# Designing a minibinder for RlfB

The target is the protein RlfB, or possibly one domain of it. Its binding site spans helices, strands and loops, mixing lysines and arginines with polar, acidic and nonpolar side chains.

Target sequence: MFSETINFESCCQSDEIVEFLYSIFKNDFIDTSCHLANTIYIDPIAKDKRNEKEKIFWHIITKDNAKSEKRELDKNRASRIKWIKKMILNHNHHKIKLFYHYENRQKVVRLYLWAYDENFIVIIQKLGKSSSHLVTSFYIDKHYNKNIYETRYQNYLSKKDINLEKCEWF

The starting design, a helical minibinder of 83 residues: MSDDEEGEAVFNEFNRVAAEYRRLAAELGTSSPASPALADLFQRGARLLRRGERVLDEEQEFDHIYDLAVQTFGDEATQRIVQ

Predicted starting complex, target first:
């Protein structure tokens, strides 16, 4: 499931890389549908576009750069773009930690899929009874961040957080 | 110090301050920063939270410290810190 990342050394231009990545995104979320637990649609939010591509597409292939103050292509995120749908379709796999977390700033509950040995996270937010959208996905490149997600996972498993009462979508 | 090192330092120090605040609040029977010791920890935590907002690269990293701040100081106090 997690053995292949995309090798960008054969792509000479940023436009070629972006179009290749978009062909994958389009195939996974637009030309075919993606459902969590066969019931909850992952909506790519097609009305929110930049340069004819969905804003979520740009978000999952780029990362903020504090020095430049711009979002730039992030090889760790972009090379794993095929993993997003695979993790969603295989959410019950033993290598994936599935948990819910209450976002205190946004005041919403979000679902996390964490390939913990692979340092990759997918975050989904529900839109309705049978619909949702991809919030983000990213590679955990800082060791101290792994403890954050383990703590959130254990908080969910404890069943003691009032903000997570009856939170499960399926 | 690199951005990664600065972010890690902010995260670790905030955790230490927050843990001490919660421990002392439990001993004193209050979560309000009324005592001089709690007030000092609150101000140190507030400075670290504001610094974290500036130096942490990913929104999810800052959201974690924000969550700890809400758990430690309460939602309203945390919102006022980052306004």
């Amino acid at each position: 499931m997690f053995s292949e990342t995309i090798n960008f050394e054969s792509c000479c231009q940023s436009d070629e890389i972006v179009e290749f990545l978009y062909s994958i995104f389009k195939n996974d979320f637009i030309d075919t549908s993606c459902h969590l637990a066969n019931t909850i649609y992952i909506d790519p939010i097609a009305k929110d576009k930049r340069n004819e591509k969905e804003k979520i597409f740009w978000h999952i292939i780029t990362k903020d750069n504090a020095k430049s103050e711009k979002r730039e292509l992030d090889k760790n995120r972009a090379s794993r773009i095929k993993w997003i749908k695979k993790m969603i379709l295989n959410h019950n796999h033993h290598k994936i930690k599935l948990f819910y977390h209450y976002e205190n700033r946004q005041k919403v509950v979000r679902l996390y899929l964490w390939a913990y040995d692979e340092n990759f996270i997918v975050i989904i937010q529900k839109l309705g009874k049978s619909s949702s959208h991809l919030v983000t996905s990213f590679y955990i490149d800082k060791h101290y961040n792994k403890n954050i997600y383990e703590t959130r996972y254990q908080n969910y498993l404890s069943k003691k957080d009032i903000n997570l009462e009856k939170c499960e979508w399926f | 110090m690199s951005d990664d090192e600065e972010g890690e330092a902010v995260f670790n120090e905030f955790n230490r301050v927050a843990a001490e605040y919660r421990r002392l609040a439990a001993e004193l029977g209050t979560s309000s920063p009324a005592s001089p010791a709690l007030a000092d920890l609150f101000q140190r935590g507030a400075r670290l939270l504001r610094r974290g907002e500036r130096v942490l690269d990913e929104e999810q990293e800052f959201d974690h410290i924000y969550d700890l701040a809400v758990q430690t100081f309460g939602d309203e106090a945390t919102q006022r810190i980052v306004q």

Each variant is made from the current lead, the best design up to that point. All structures and binding effects here are computed rather than measured, so they may be mistaken.

## 1. His64 to Glu

What happens when His64, in the binder's third helix, becomes Glu? The variant is inferior by the score. Histidine rests against the target's Ile148, whereas the glutamate variant cannot be placed reliably. A negative charge probably suits this nonpolar neighbour poorly.

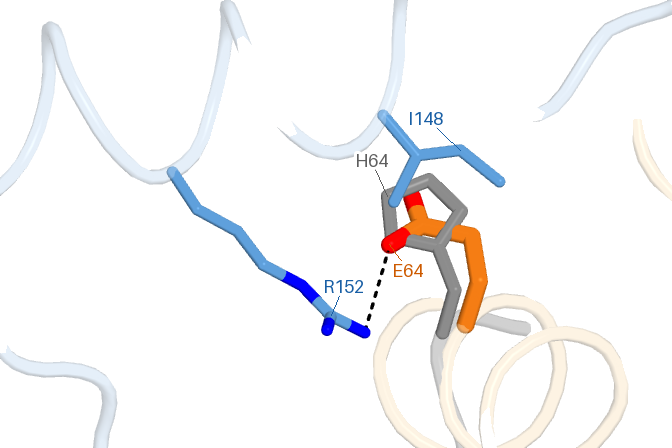
His64 to Glu, with the old side chain in gray, the new in orange, and target residues Ile148 and Arg152 in blue. Here and below, any dashes link polar atoms that lie close in one sampled model; the text follows the consensus of the predictions, so the two can differ.

## 2. Glu58 to Asp

Does shortening the binder's loop residue Glu58 to Asp matter? Predicted binding is about the same, and the starting design stays. Salt bridges to the target's Lys63 and Arg77 give way to a hydrogen bond with its Asn145. Binder Asp3 also gains contact with target Lys67, while binder Asp4 stops packing against target Lys142. These changes may cancel out.

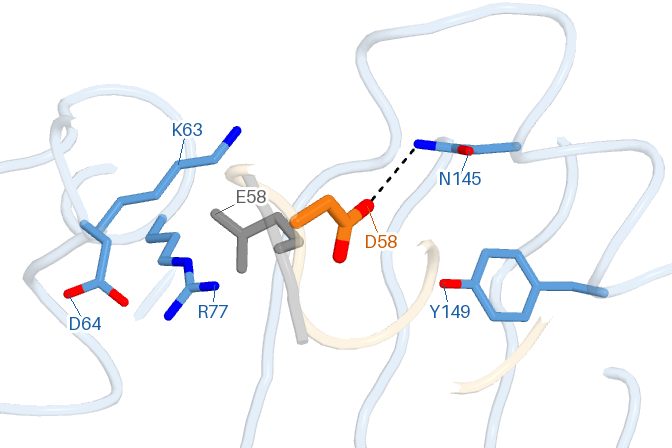
Glu58 to Asp, beside target Lys63, Arg77 and Asn145.

## 3. Gln60 to Glu

How does the third helix take Gln60 to Glu? This replacement is predicted to weaken binding greatly. Glutamine lies against the target's Phe138, and with glutamate no convincing complex forms. The two side chains are nearly the same shape, so the likely cost is burying a charge beside an aromatic ring.

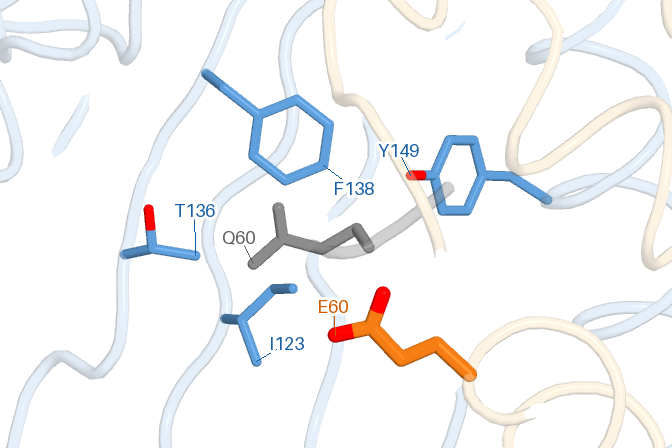
Gln60 to Glu, laid onto the earlier design's pose near target Phe138 and Tyr149.

## 4. Gln79 to Phe

What about Gln79 to Phe, in the binder's fourth helix? The variant is roughly level by the score and is not kept. Glutamine only grazes the target's Lys107, and phenylalanine finds no lasting partner, suggesting a peripheral position. Binder Glu58 loses its salt bridge to target Lys63 at little apparent cost.

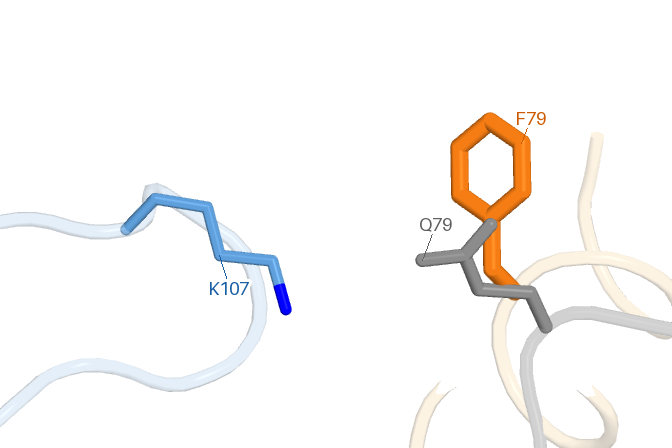
Gln79 to Phe, with target Lys107.

## 5. His64 to Ile

How does the binder fare with His64 to Ile? It is superior by the score and becomes the current lead. Isoleucine keeps the contact with target Ile148 and adds one with Asn145. Given the glutamate result, a nonpolar side chain seems to suit this spot. Binder Glu58 also rearranges, trading its salt bridge with target Lys63 for one with Arg71 and a hydrogen bond to the backbone of Asp64, despite that residue's like charge.

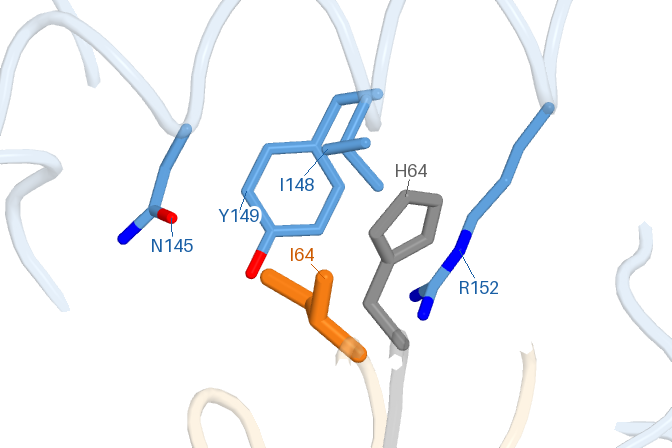
His64 to Ile, among target Asn145, Ile148, Tyr149 and Arg152.

## 6. Glu61 to Tyr

What follows from Glu61 to Tyr, a turn earlier in the same helix? Binding is predicted to weaken sharply. Although near the target's acidic Asp141, glutamate lies along Lys142 and pairs with its charge. Tyrosine merely brushes target Asn145, and binder Glu59 loses its salt bridge to target Arg105. The lost charge pairs may account for the drop.

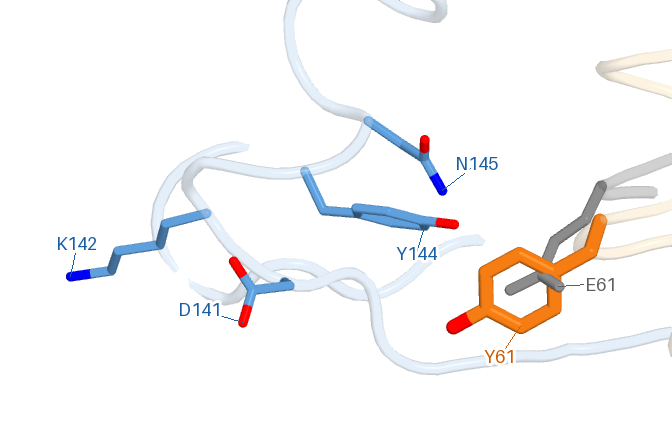
Glu61 to Tyr, near target Asp141, Lys142 and Asn145.

## 7. Asp67 to Glu

What does lengthening the third helix's Asp67 to Glu do? The result is far inferior by the score. Aspartate forms hydrogen bonds to the target's His101 and Asn104 and a salt bridge to Arg152, while the glutamate variant has no dependable placement. The charge is unchanged, so this network probably depends on exact reach.

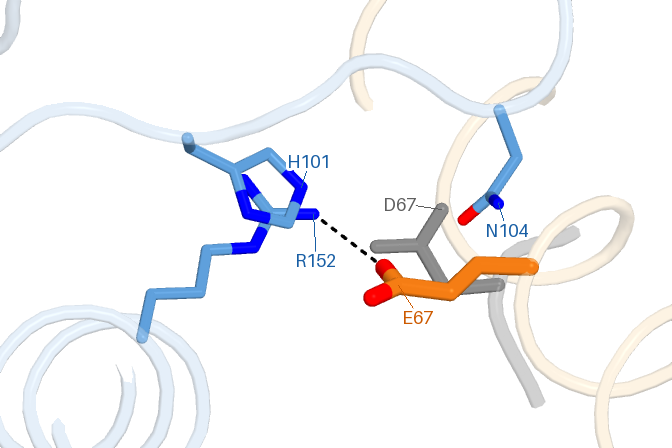
Asp67 to Glu, with target His101, Asn104 and Arg152.

## 8. Val55 to Ser

Does Val55 to Ser, in the binder's second helix, make a difference? It is predicted to weaken binding greatly. Valine hardly reaches the target's Ala66, yet with serine the binding arrangement becomes uncertain. That faint contact does not explain the loss, though valine may support the binder's own fold.

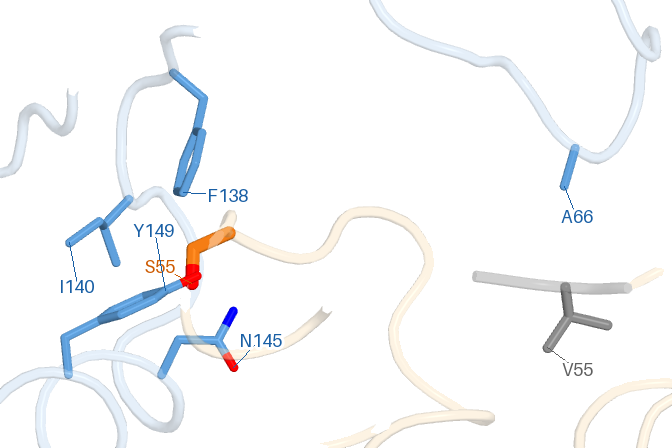
Val55 to Ser, overlaid on the earlier design's pose with target Ala66, Phe138 and Ile140.

## 9. Arg54 to Val and Glu61 to Trp

What if Arg54 to Val in the second helix accompanies Glu61 to Trp in the third? By the score, the pair is far inferior. Arginine only skims target Ala66, glutamate pairs with target Lys142, and no reliable complex emerges once both are replaced. This echoes the tyrosine at position 61, but neither replacement can be blamed alone.

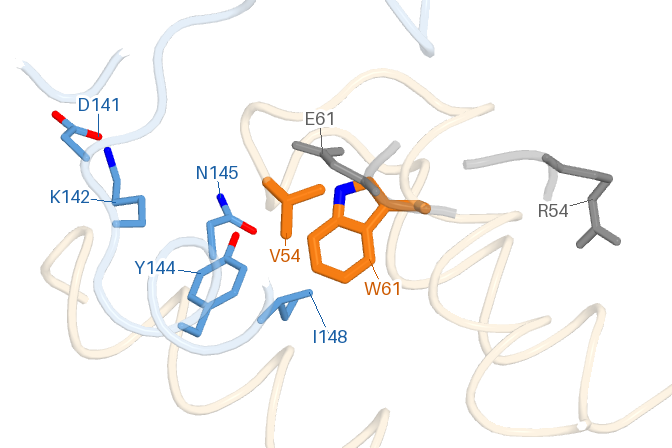
Glu61 to Trp and Arg54 to Val, with target Asp141, Lys142 and Tyr144.

## 10. Asp57 to Thr

How does the loop before the third helix respond to Asp57 to Thr? The prediction is for much weaker binding. Aspartate lightly touches the target's Lys63 to Ala66 stretch and Lys142, and the threonine variant settles nowhere convincingly. Such slight contacts leave the result unexplained, although threonine's branching near the backbone might distort the loop.

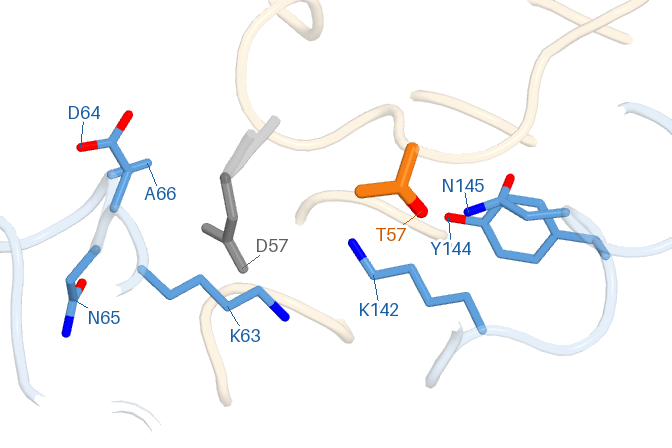
Asp57 to Thr, placed on the earlier design's pose beside target Lys63, Asp64, Ala66 and Lys142.

## 11. Asp63 to Gln

What is the effect of Asp63 to Gln in the third helix? The variant is inferior by the score. Aspartate makes a salt bridge to target Arg105 and a hydrogen bond to Gln106, while sitting near the like charge of Glu103. Glutamine only brushes these residues, perhaps because it is too long to fit among them. Binder Glu53 and Glu58 pair with Arg105 instead, but Glu58 gives up contacts with target Lys63, Asp64 and Arg71.

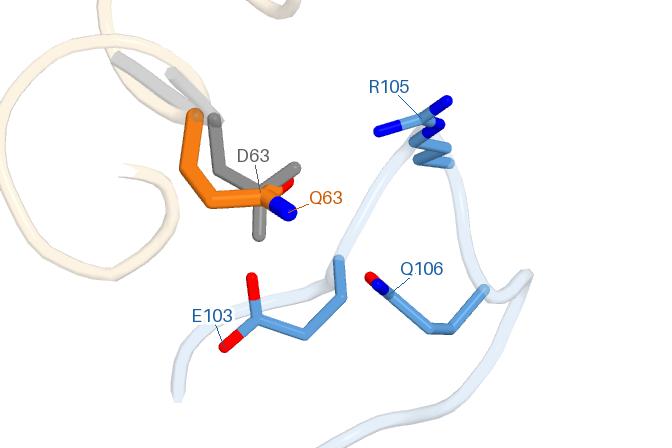
Asp63 to Gln, beside target Glu103, Arg105 and Gln106.

## 12. Asp4 to Glu and Arg54 to Gly

Where does Asp4 to Glu in the first helix, combined with Arg54 to Gly in the second, leave the binder? Its binding is predicted to weaken greatly. Asp4 has a salt bridge to target Lys142 and Arg54 scarcely meets target Ala66, while the variant lacks a trustworthy bound position. Glycine may loosen the helix, but the two effects cannot be separated.

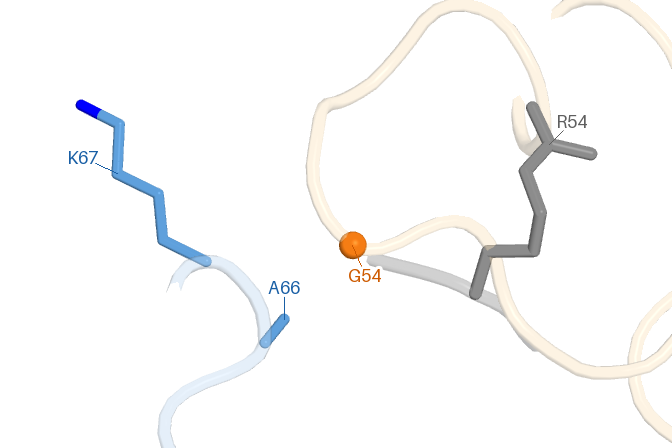
Arg54 to Gly, laid onto the earlier design's pose near target Ala66 and Lys67.

## 13. Asp75 to Arg

What comes of reversing a charge in the fourth helix, with Asp75 to Arg? The replacement is predicted to weaken binding. The salt bridge to target Lys107 disappears, leaving glancing contacts with that lysine and Tyr102. Binder Asp67 gains packing against target Asn104, apparently too little to offset the lost attraction.

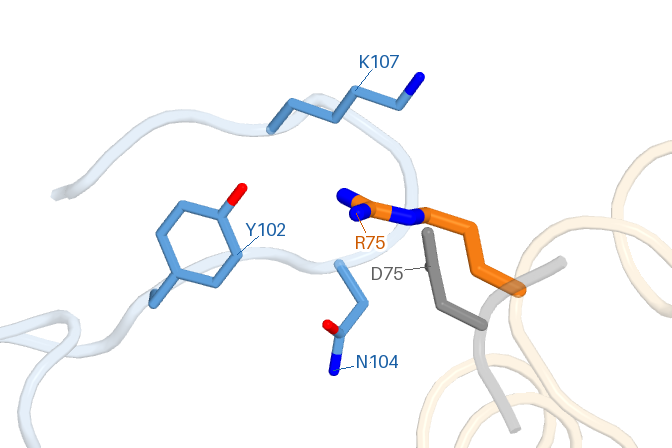
Asp75 to Arg, with target Tyr102, Asn104 and Lys107.

## 14. Asp57 to Pro

How does Asp57 to Pro play out in the binder's loop? It is predicted to strengthen binding, and it joins Ile64 in the current lead. Where aspartate makes only light contacts, proline nestles against the target's Asp64 and Ala66. Removing a negative charge near Asp64 may help, but threonine removes it too, so packing or loop shape probably matters as well.

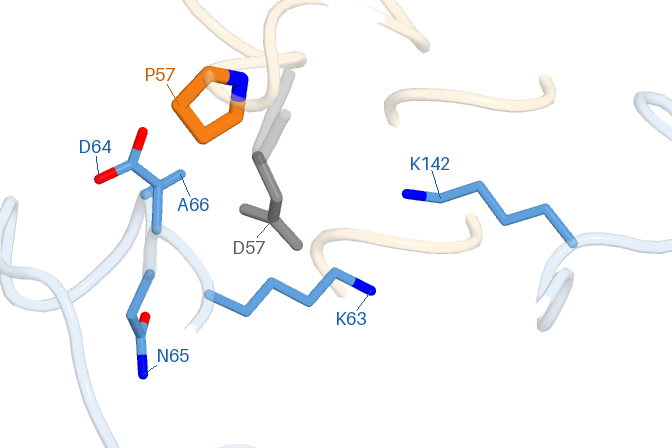
Asp57 to Pro, near target Asp64, Asn65 and Ala66.

## 15. Pro57 to His and Asp63 to Asn

What do Pro57 to His in the loop and Asp63 to Asn in the third helix do together? The variant is superior by the score and takes over as the current lead. Histidine preserves the packing against target Asp64 and Ala66. Asparagine, unlike the longer glutamine, keeps the hydrogen bond to target Gln106, and it removes a like charge beside Glu103. It gives up the salt bridge to target Arg105, which binder Glu53 now supplies. That exchange may be favorable, though neither replacement is tested alone.

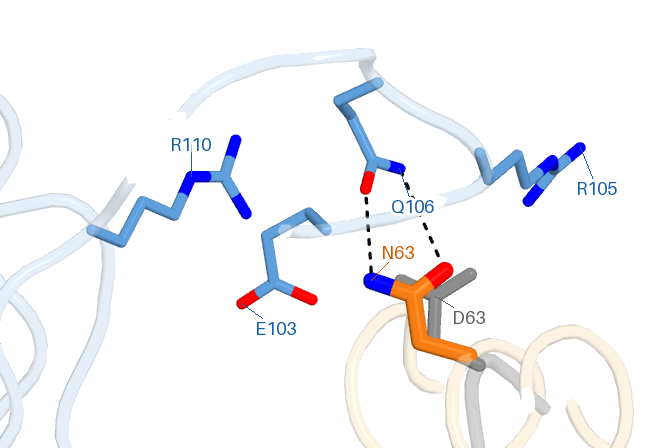
Asp63 to Asn, among target Glu103, Arg105, Gln106 and Arg110.

## What RlfB wants from a binder

The best design carries His57, Asn63 and Ile64. It is far superior to the start by the score, and its interface is predicted with confidence.

Final sequence: MSDDEEGEAVFNEFNRVAAEYRRLAAELGTSSPASPALADLFQRGARLLRRGERVLHEEQEFNIIYDLAVQTFGDEATQRIVQ

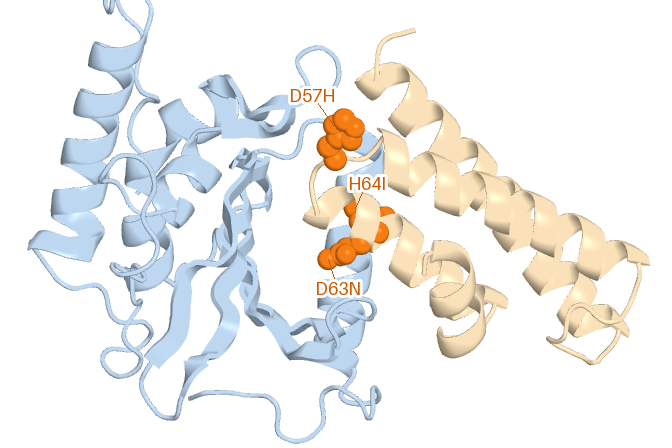
The whole final complex, with the target in pale blue, the binder in pale orange, and side chains that differ from the start as orange spheres.

The predictions favor an interface carried by the binder's third helix. It does best with neutral Gln60 against target Phe138, nonpolar Ile64 against target Ile148, and short, acidic Asp67 among target His101, Asn104 and Arg152. Position 63 appears to suit a short polar side chain that can hydrogen bond to target Gln106. Binder Phe62, Tyr66 and Val70 cover the target's Asn104 and Arg105, and binder Glu8 and Phe11 meet its Tyr144, though no variant tests these positions.

Around that core, the predictions favor proline or histidine at binder position 57, packed against target Asp64 and Ala66, and an acid at 75 facing target Lys107. They also favor keeping Val55 and Glu61, although neither has a firm target contact in the final model. Positions 58 and 79 tolerate the replacements tried.

The changes to avoid, by these predictions, are negative charge at binder positions 60 or 64, longer side chains at 63 or 67, a large aromatic at 61, serine at 55, threonine at 57 and positive charge at 75.